# Tuning a minibinder against ribosomal protein S16

The target is the 30S ribosomal protein S16 from Streptococcus.

Target sequence: MVEITYIDSYKQERVLNYDSLEDFFRAFAGCLTVPDYLKVNKVTINEQDIHYSGQIGDLYRDMQTRDLSAYL

Starting binder sequence: SSLSFNEFYEKVEKIAEEIAEKNKGKKPEEVIDEVIEELKKDPEIREFTREYPYVTVREVVKAIAKVMGIEDPEYIERLKDYMLREIIRRQ

The two are predicted to dock like this:
């Protein structure tokens, strides 16, 4: 399970949830309704924080270029 | 038989940065047009972009914005929209 906590345009914390990494990559490879420049506060995989720091628009590349096997 | 994600990102980023450096005096849309045509020359980038165009769009526009000093996030989003429409139109 992938959980992404981000700050929306109204400075409110919002959450995106995906059942799997496969679902996450499929969604983030497409055009999201969430703007790329919004700040991500936290990303967890199976409730384990991966310590991502950055924006929505940089998350896909970050997750594709790191080893996530420890979180599965 | 295919590019790793690291190789894909490095190739796309290098192409976008080099074209942007040579064309700093042009409109960002014209720089995007040149990048699209250059990326088509690599069959693996072309096929990946056909399947997942927004991944390529994010990387190209980010690289162009860095080189050309474009910082307005709303303008950067409009450039991504422009590139996405042009990629789809040219397919």
């Amino acid at each position: 399970m992938v959980e992404i906590t981000y700050i929306d345009s109204y400075k409110q914390e919002r959450v995106l949830n995906y059942d799997s990494l496969e679902d996450f990559f499929r969604a983030f490879a497409g055009c999201l309704t969430v703007p790329d420049y919004l700040k991500v506060n936290k990303v967890t995989i199976n409730e384990q924080d991966i310590h991502y720091s950055g924006q929505i628009g940089d998350l896909y590349r970050d997750m594709q270029t790191r080893d996530l096997s420890a979180y599965l | 038989s295919s590019l790793s994600f690291n190789e894909f990102y490095e190739k796309v980023e290098k192409i976008a940065e080099e074209i942007a450096e040579k064309n700093k005096g042009k409109k960002p849309e014209e720089v995007i047009d040149e990048v699209i045509e250059e990326l088509k020359k690599d069959p693996e980038i072309r096929e990946f972009t056909r399947e997942y165009p927004y991944v390529t769009v994010r990387e190209v526009v980010k690289a162009i914005a860095k080189v050309m000093g474009i910082e307005d996030p709303e303008y950067i989003e409009r450039l991504k929209d422009y590139m996405l429409r042009e990629i789809i139109r040219r397919q």

All structures and effects described here come from computation, and none has been measured in an experiment.

## Round 1: F5P + V55R

In the starting binder, our first reference, Phe5 rests against the target's Gln64, and Val55 against its Ala29 and Tyr60. Swapping both is predicted to weaken binding sharply, and no reliable complex emerges. Proline may disturb helix 1, while arginine brings a long, charged chain to a nonpolar patch. Either could be responsible.

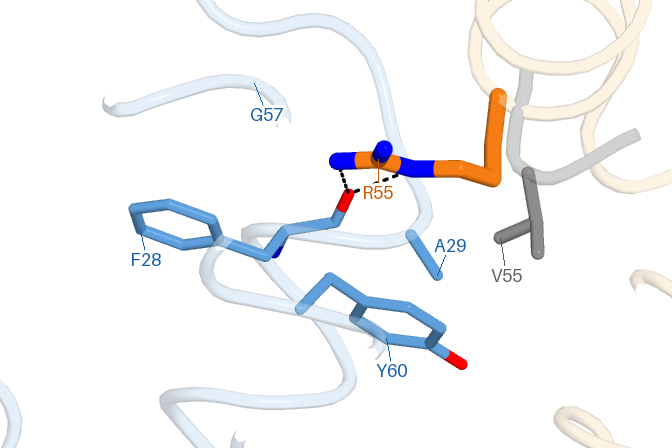
V55R near target Phe28, Ala29, Gly57 and Tyr60, with the old side chain gray, the new one orange and target residues blue. Each close-up shows one of several predicted models, with close polar atoms joined by dashes; the description keeps to bonds found in a majority of the models.

## Round 2: R58L + E59M + K62F

The binder's Arg58 hydrogen-bonds to the backbone of target Phe28, lies against Gly57 and forms a salt bridge with Asp36. Binder Glu59 and Lys62 pair with target Arg61 and Asp58, respectively. Computed binding goes down steeply, leaving the binder's placement uncertain. Hydrophobic replacements cannot make these salt bridges, which probably explains the loss.

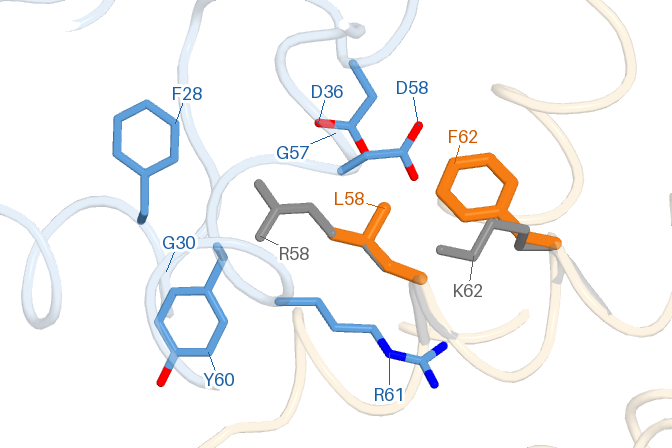
R58L and K62F, overlaid on the reference pose, near target Phe28, Asp36, Asp58 and Arg61.

## Round 3: Y9W + Y52K + K80M

Binder Tyr9 touches target Arg61 and Thr65, binder Tyr52 touches target Ala29, and binder Lys80 pairs with target Asp36. Predicted affinity is about the same, so the reference stays.

Trp9 still meets the target's Arg61 and adds a hydrogen bond to Gln64, while Lys52 and Met80 only graze the target. Gains may offset losses, or the contacts made by Tyr52 and Lys80 may be dispensable.

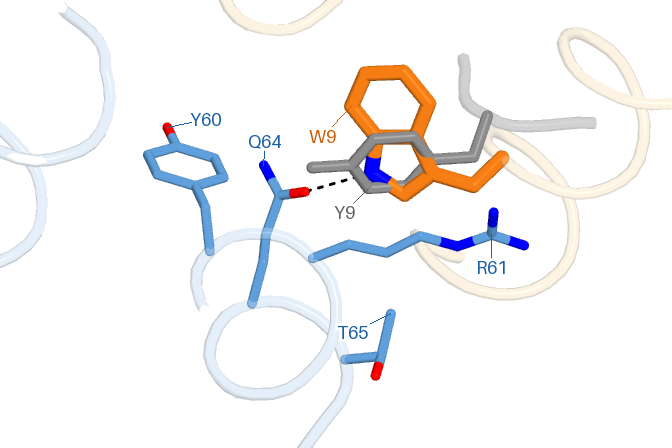
Y9W beside target Tyr60, Arg61, Gln64 and Thr65.

## Round 4: Y54F + E59W + K80S

The binder's Tyr54 lies over target Gly30 and Cys31, while its Glu59 and Lys80 bridge to target Arg61 and Asp36. These swaps are expected to hurt badly, and the model finds no dependable pose. Since round 3 tolerated losing the Lys80 bridge, suspicion falls more on losing Glu59's charge or Tyr54's hydroxyl.

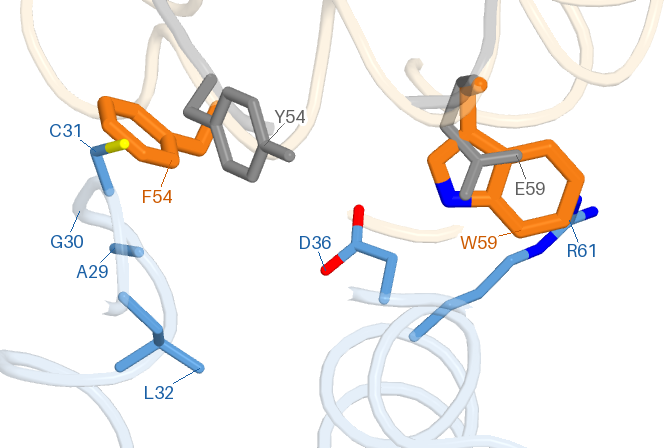
Y54F and E59W, overlaid on the reference pose, near target Gly30, Cys31 and Arg61.

## Round 5: F5Q + Y54H + E59D

Here the swaps alter binder Phe5, next to target Gln64, along with Tyr54 on the target's Gly30–Cys31 loop and Glu59, the partner of target Arg61. Predicted affinity is far lower, with no trustworthy binding mode. Aspartate keeps the charge but may fall short of the arginine, and the other two swaps give up nonpolar surface.

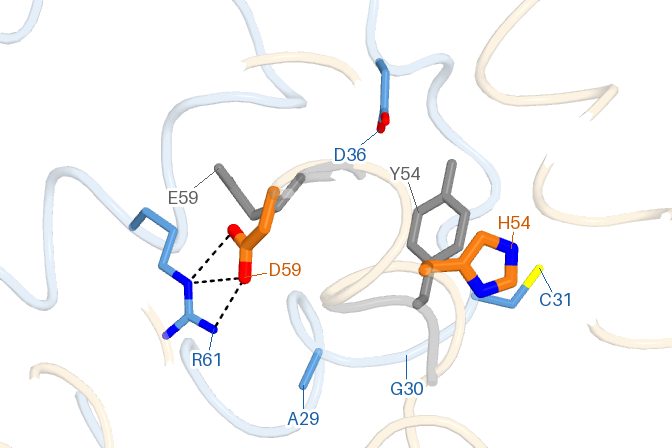
Y54H and E59D near target Gly30, Cys31 and Arg61.

## Round 6: Y54H + E59D + E74L

The same two helix 4 swaps now accompany a change at binder Glu74, which leans on target Tyr37 and hydrogen-bonds to it. The set is predicted to diminish binding greatly, and the docking is unresolved. The pair shared with round 5 is the simplest explanation, though it is never tested alone.

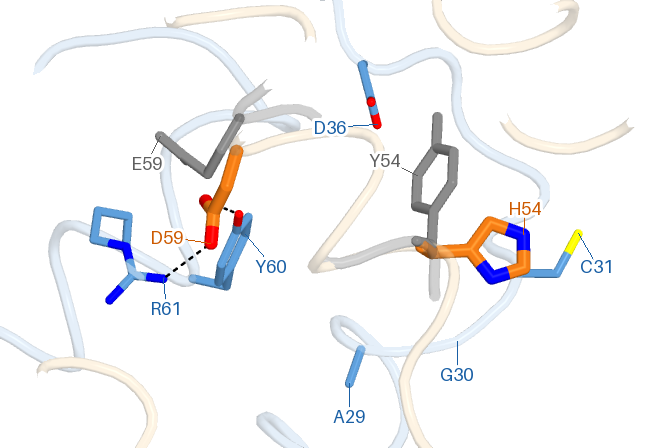
Y54H and E59D with target Ala29, Gly30, Cys31, Asp36, Tyr60 and Arg61.

## Round 7: Y9R + Y54R

Two binder tyrosines become arginine: Tyr9, against target Arg61 and Thr65, and Tyr54, against target Gly30 and Cys31. Computed binding drops a long way, and no convincing complex forms. Both sites lose an aromatic face, and Arg9 may also be repelled by the target's Arg61.

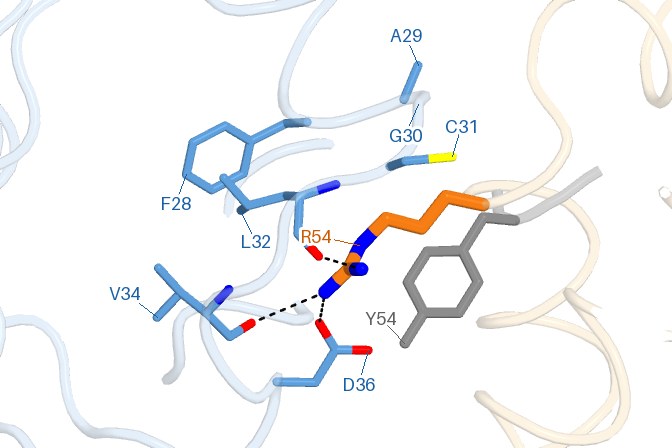
Y54R near target Ala29, Gly30, Cys31 and Leu32.

## Round 8: E59L + P73I + K80D

Binder Pro73 sits against target Tyr37, and binder Glu59 and Lys80 pair with target Arg61 and Asp36. A large fall in affinity is predicted, without a settled pose. Leu59 cannot form a salt bridge, and Asp80 would face another acid in the target's Asp36. Both are plausible costs, and the part played by Ile73 is unknown.

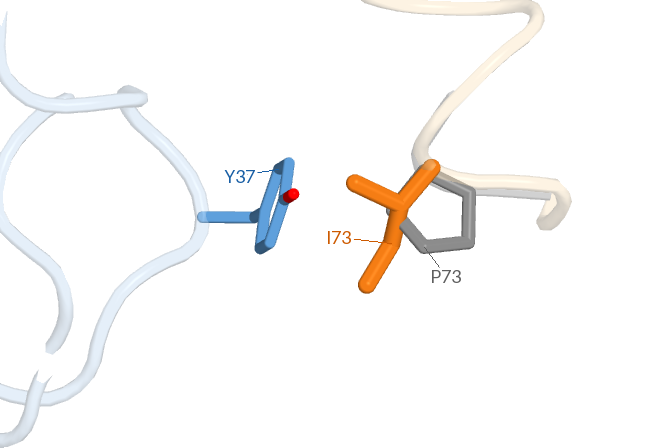
P73I, overlaid on the reference pose, beside target Tyr37.

## Round 9: Y9F + V12G

The binder's Tyr9 contacts target Arg61 and Thr65, whereas its Val12 has no lasting contact with the target. This pair is predicted to strengthen binding and becomes the reference.

Phe9 now touches target Tyr60 and Gln64 as well as Arg61 and Thr65. Binder Phe5 also reaches target Tyr60, though binder Tyr52 leaves target Ala29. Dropping the hydroxyl may let the ring settle more snugly, but Gly12, still out of contact, could contribute by making room within the binder.

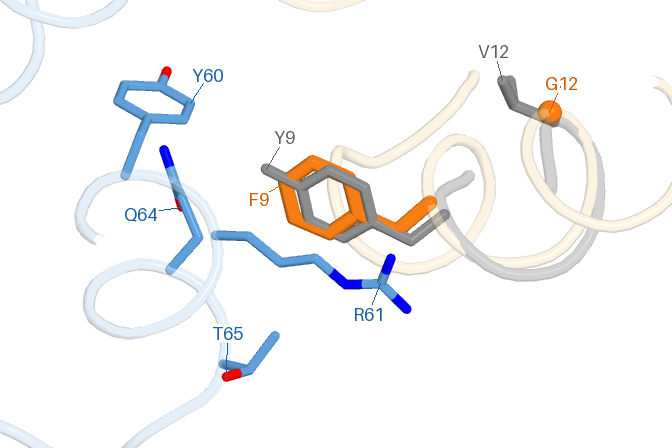
Y9F and V12G with target Tyr60, Arg61, Gln64 and Thr65.

## Round 10: Y54Q + R58L + K62Y

Binder Tyr54 covers target Gly30 and Cys31, binder Arg58 engages target Phe28, Asp36 and Gly57, and binder Lys62 pairs with target Asp58. Against the new reference, predicted affinity is much lower and the pose is in doubt. As in round 2, helix 4 probably suffers from losing two positive side chains that face target acids.

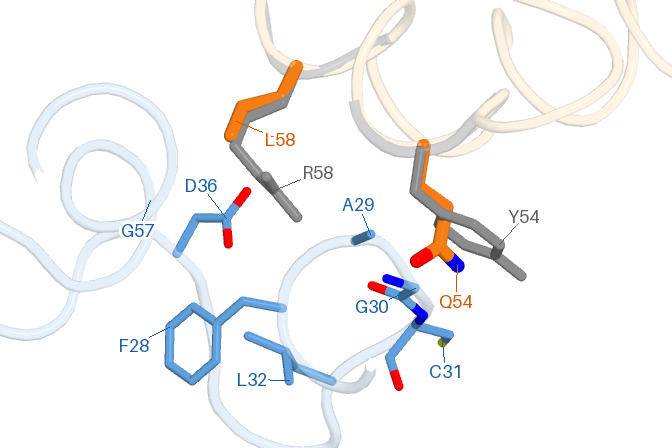
R58L and Y54Q, overlaid on the reference pose, near target Phe28, Gly30, Cys31 and Asp36.

## Round 11: N6S + F9E + E59Y

The binder's Asn6 only brushes target Gln64 and Thr65. Its Phe9 spans those two residues plus Tyr60 and Arg61, and its Glu59 bridges to target Arg61. The swaps are predicted to weaken binding severely, with no credible arrangement of the two chains. An acid at position 9 apparently cannot make up for losing both the ring there and the acid at 59.

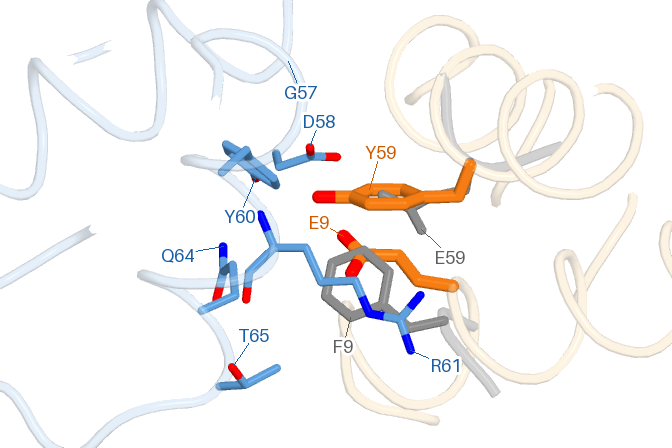
F9E and E59Y, overlaid on the reference pose, near target Tyr60, Arg61, Gln64 and Thr65.

## Round 12: F5Y + Y54R

Binder Phe5 nestles against target Tyr60 and Gln64, and binder Tyr54 against target Gly30 and Cys31. Computed binding goes down heavily, and the binder cannot be placed reliably. Y54R also appeared in round 7, making it the likelier cause, although Tyr5's added hydroxyl might fit poorly too.

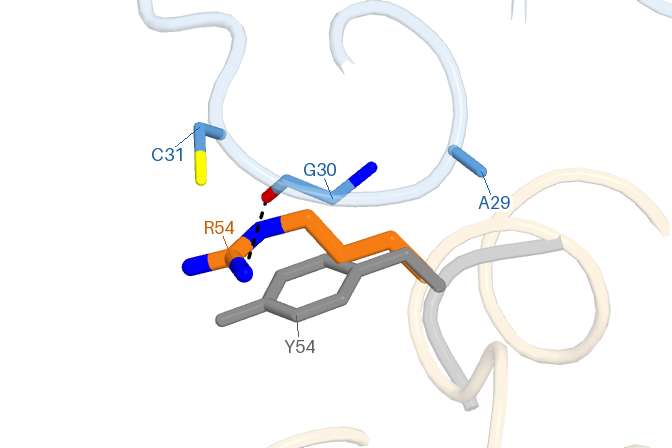
Y54R beside target Ala29, Gly30 and Cys31.

## Round 13: E13D + A20G + V57A

Binder Glu13 forms a salt bridge with target Arg61, while binder Ala20 and Val57 make no consistent target contact. Together these swaps are expected to help, and the variant takes over as the reference.

Asp13 keeps the bridge, and the other two positions remain out of contact. Elsewhere, binder Arg58 gains target Tyr60 but loses its bridge to Asp36, and binder Phe9 slips off Tyr60. Binder Glu59 now also rests against target Arg61, binder Lys62 no longer crowds that like charge, and binder Glu77 hydrogen-bonds to the target's Asp36 backbone. The smaller side chains may allow a subtle reseating, but no single swap can be credited.

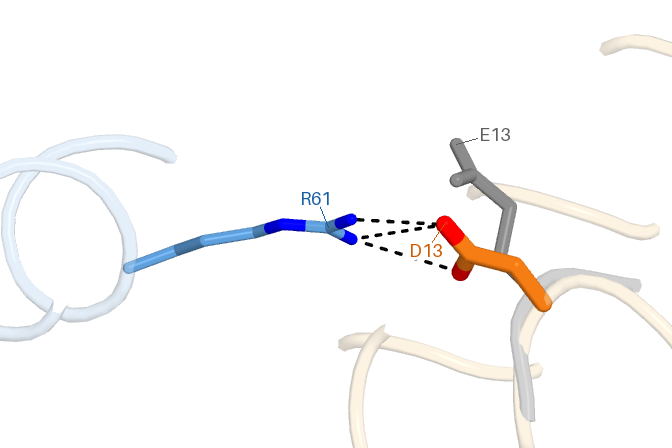
E13D beside target Arg61.

## Round 14: V55F + E59W

The binder's Val55 fits against target Ala29 and Tyr60, and its Glu59 both touches and pairs with target Arg61. Installing two large rings is predicted to diminish binding drastically, and no well-defined complex results. Crowding and the lost salt bridge are both reasonable explanations.

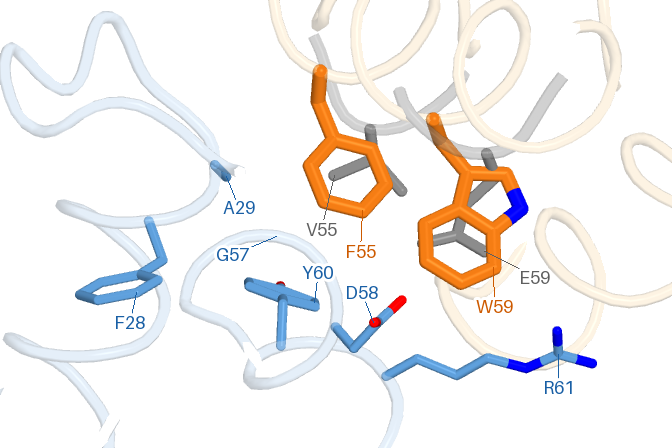
V55F and E59W near target Ala29, Tyr60 and Arg61.

## Round 15: Y54Q + V55F + R58W

Binder Tyr54 meets target Gly30 and Cys31, and binder Val55 meets target Ala29 and Tyr60. Binder Arg58 holds the target's Phe28 backbone while touching Gly57 and Tyr60. Predicted affinity is far lower.

The binder shifts its pose. Gln54 hydrogen-bonds to the target's Ala29 backbone, Phe55 keeps only Tyr60, and Trp58 contacts target Asp36, Tyr37, Gln55 and Gly57 and hydrogen-bonds to Asp58. Meanwhile binder Phe5 and Phe9 lose target Gln64, and Phe9 loses Thr65. The new bulk seems to buy local contacts at the expense of helix 1's grip.

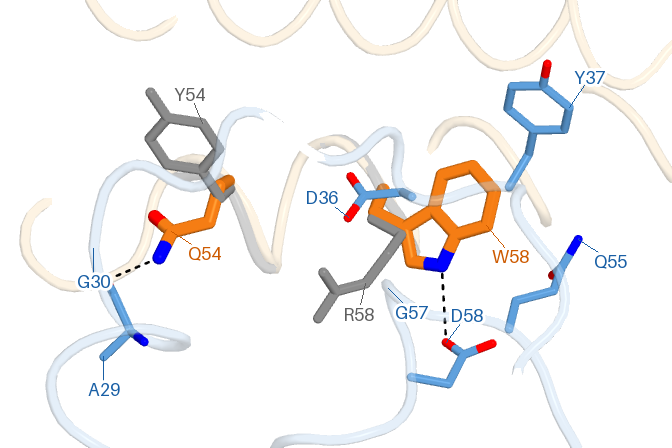
R58W and Y54Q, with the old binder overlaid on the new pose, near target Ala29, Gly30, Asp36, Tyr37 and Asp58.

## Round 16: F5Y + Y54R

The swaps of round 12 return on the current reference, where binder Phe5 still touches target Tyr60 and Gln64, and binder Tyr54 still covers target Gly30 and Cys31. They are again expected to hurt greatly, with no reliable pose. The changes from round 13 evidently do not compensate for altering these two rings.

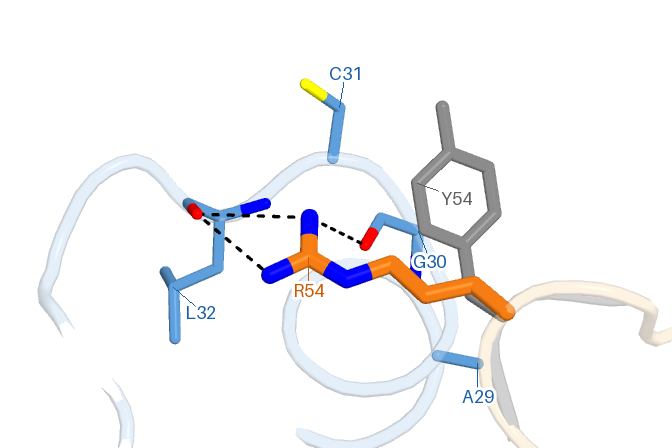
Y54R near target Ala29, Gly30, Cys31 and Leu32.

## Round 17: A16G + K27S + A63P

Binder Ala16 in helix 1, Lys27 in a loop and Ala63 in helix 4 all lack persistent target contacts. Their replacement is predicted to boost binding, and this variant becomes the reference.

The new residues stay out of contact too. However, binder Phe9 regains target Tyr60, binder Tyr52 regains target Ala29, and binder Arg58 lies against target Asp36, while binder Glu74 loses its hydrogen bond to target Tyr37. Glycine and proline usually destabilize helices, so a small change in the binder's shape is conceivable, but the contacts do not establish a cause.

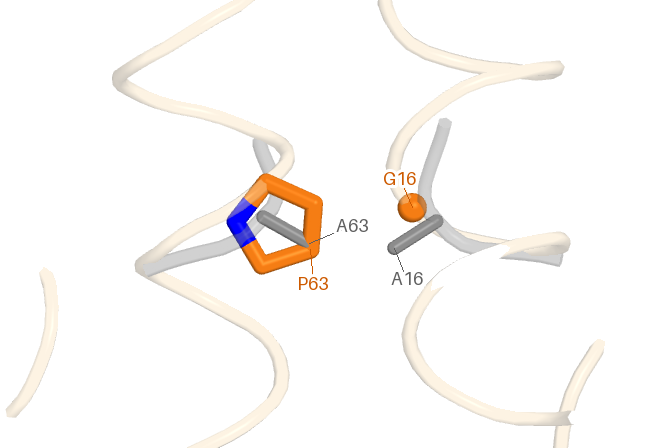
A16G and A63P, with no target residue close enough to be drawn.

## What the predictions favor

The best design is that of round 17, carrying Y9F + V12G + E13D + A16G + A20G + K27S + V57A + A63P. Its predicted binding is far stronger than the starting binder's, and its interface is modelled with confidence.

Final binder sequence: SSLSFNEFFEKGDKIGEEIGEKNKGKSPEEVIDEVIEELKKDPEIREFTREYPYVTAREVVKPIAKVMGIEDPEYIERLKDYMLREIIRRQ

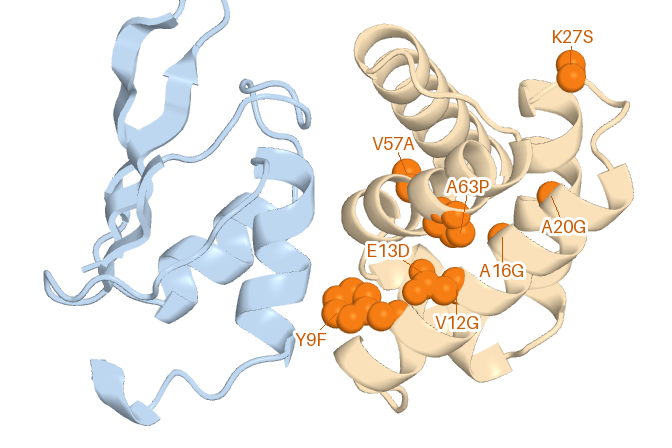
The final complex, with the target pale blue, the binder pale orange and side chains that differ from the start as orange spheres.

Because swaps always came in groups, each preference is an inference. On binder helix 1, the predictions favor phenylalanines at 5 and 9 against the target helix bearing Tyr60, Arg61, Gln64 and Thr65. Tyrosine and tryptophan also appear workable at 9, and an acid at 13 pairs with target Arg61.

Binder helix 4 looks the least forgiving. The models favor Tyr54 over target Gly30 and Cys31, a compact Val55 against target Ala29 and Tyr60, and Arg58 reaching the target's Phe28 backbone. Binder Glu59 and Lys62 complement target Arg61 and Asp58. On binder helix 5, Pro73 and Glu74 meet target Tyr37, while Glu77 and Lys80 meet target Asp36, though Lys80 seems replaceable by methionine.

The predictions argue against charges at binder positions 9, 54 and 55, large rings at 55, 58 and 59, and removing helix 4's charged contacts. Every variant that changed position 5, 54 or 59 had much lower predicted affinity. They favor keeping that core, making conservative swaps at 9 and 13, and exploring positions outside the interface that may adjust how it sits.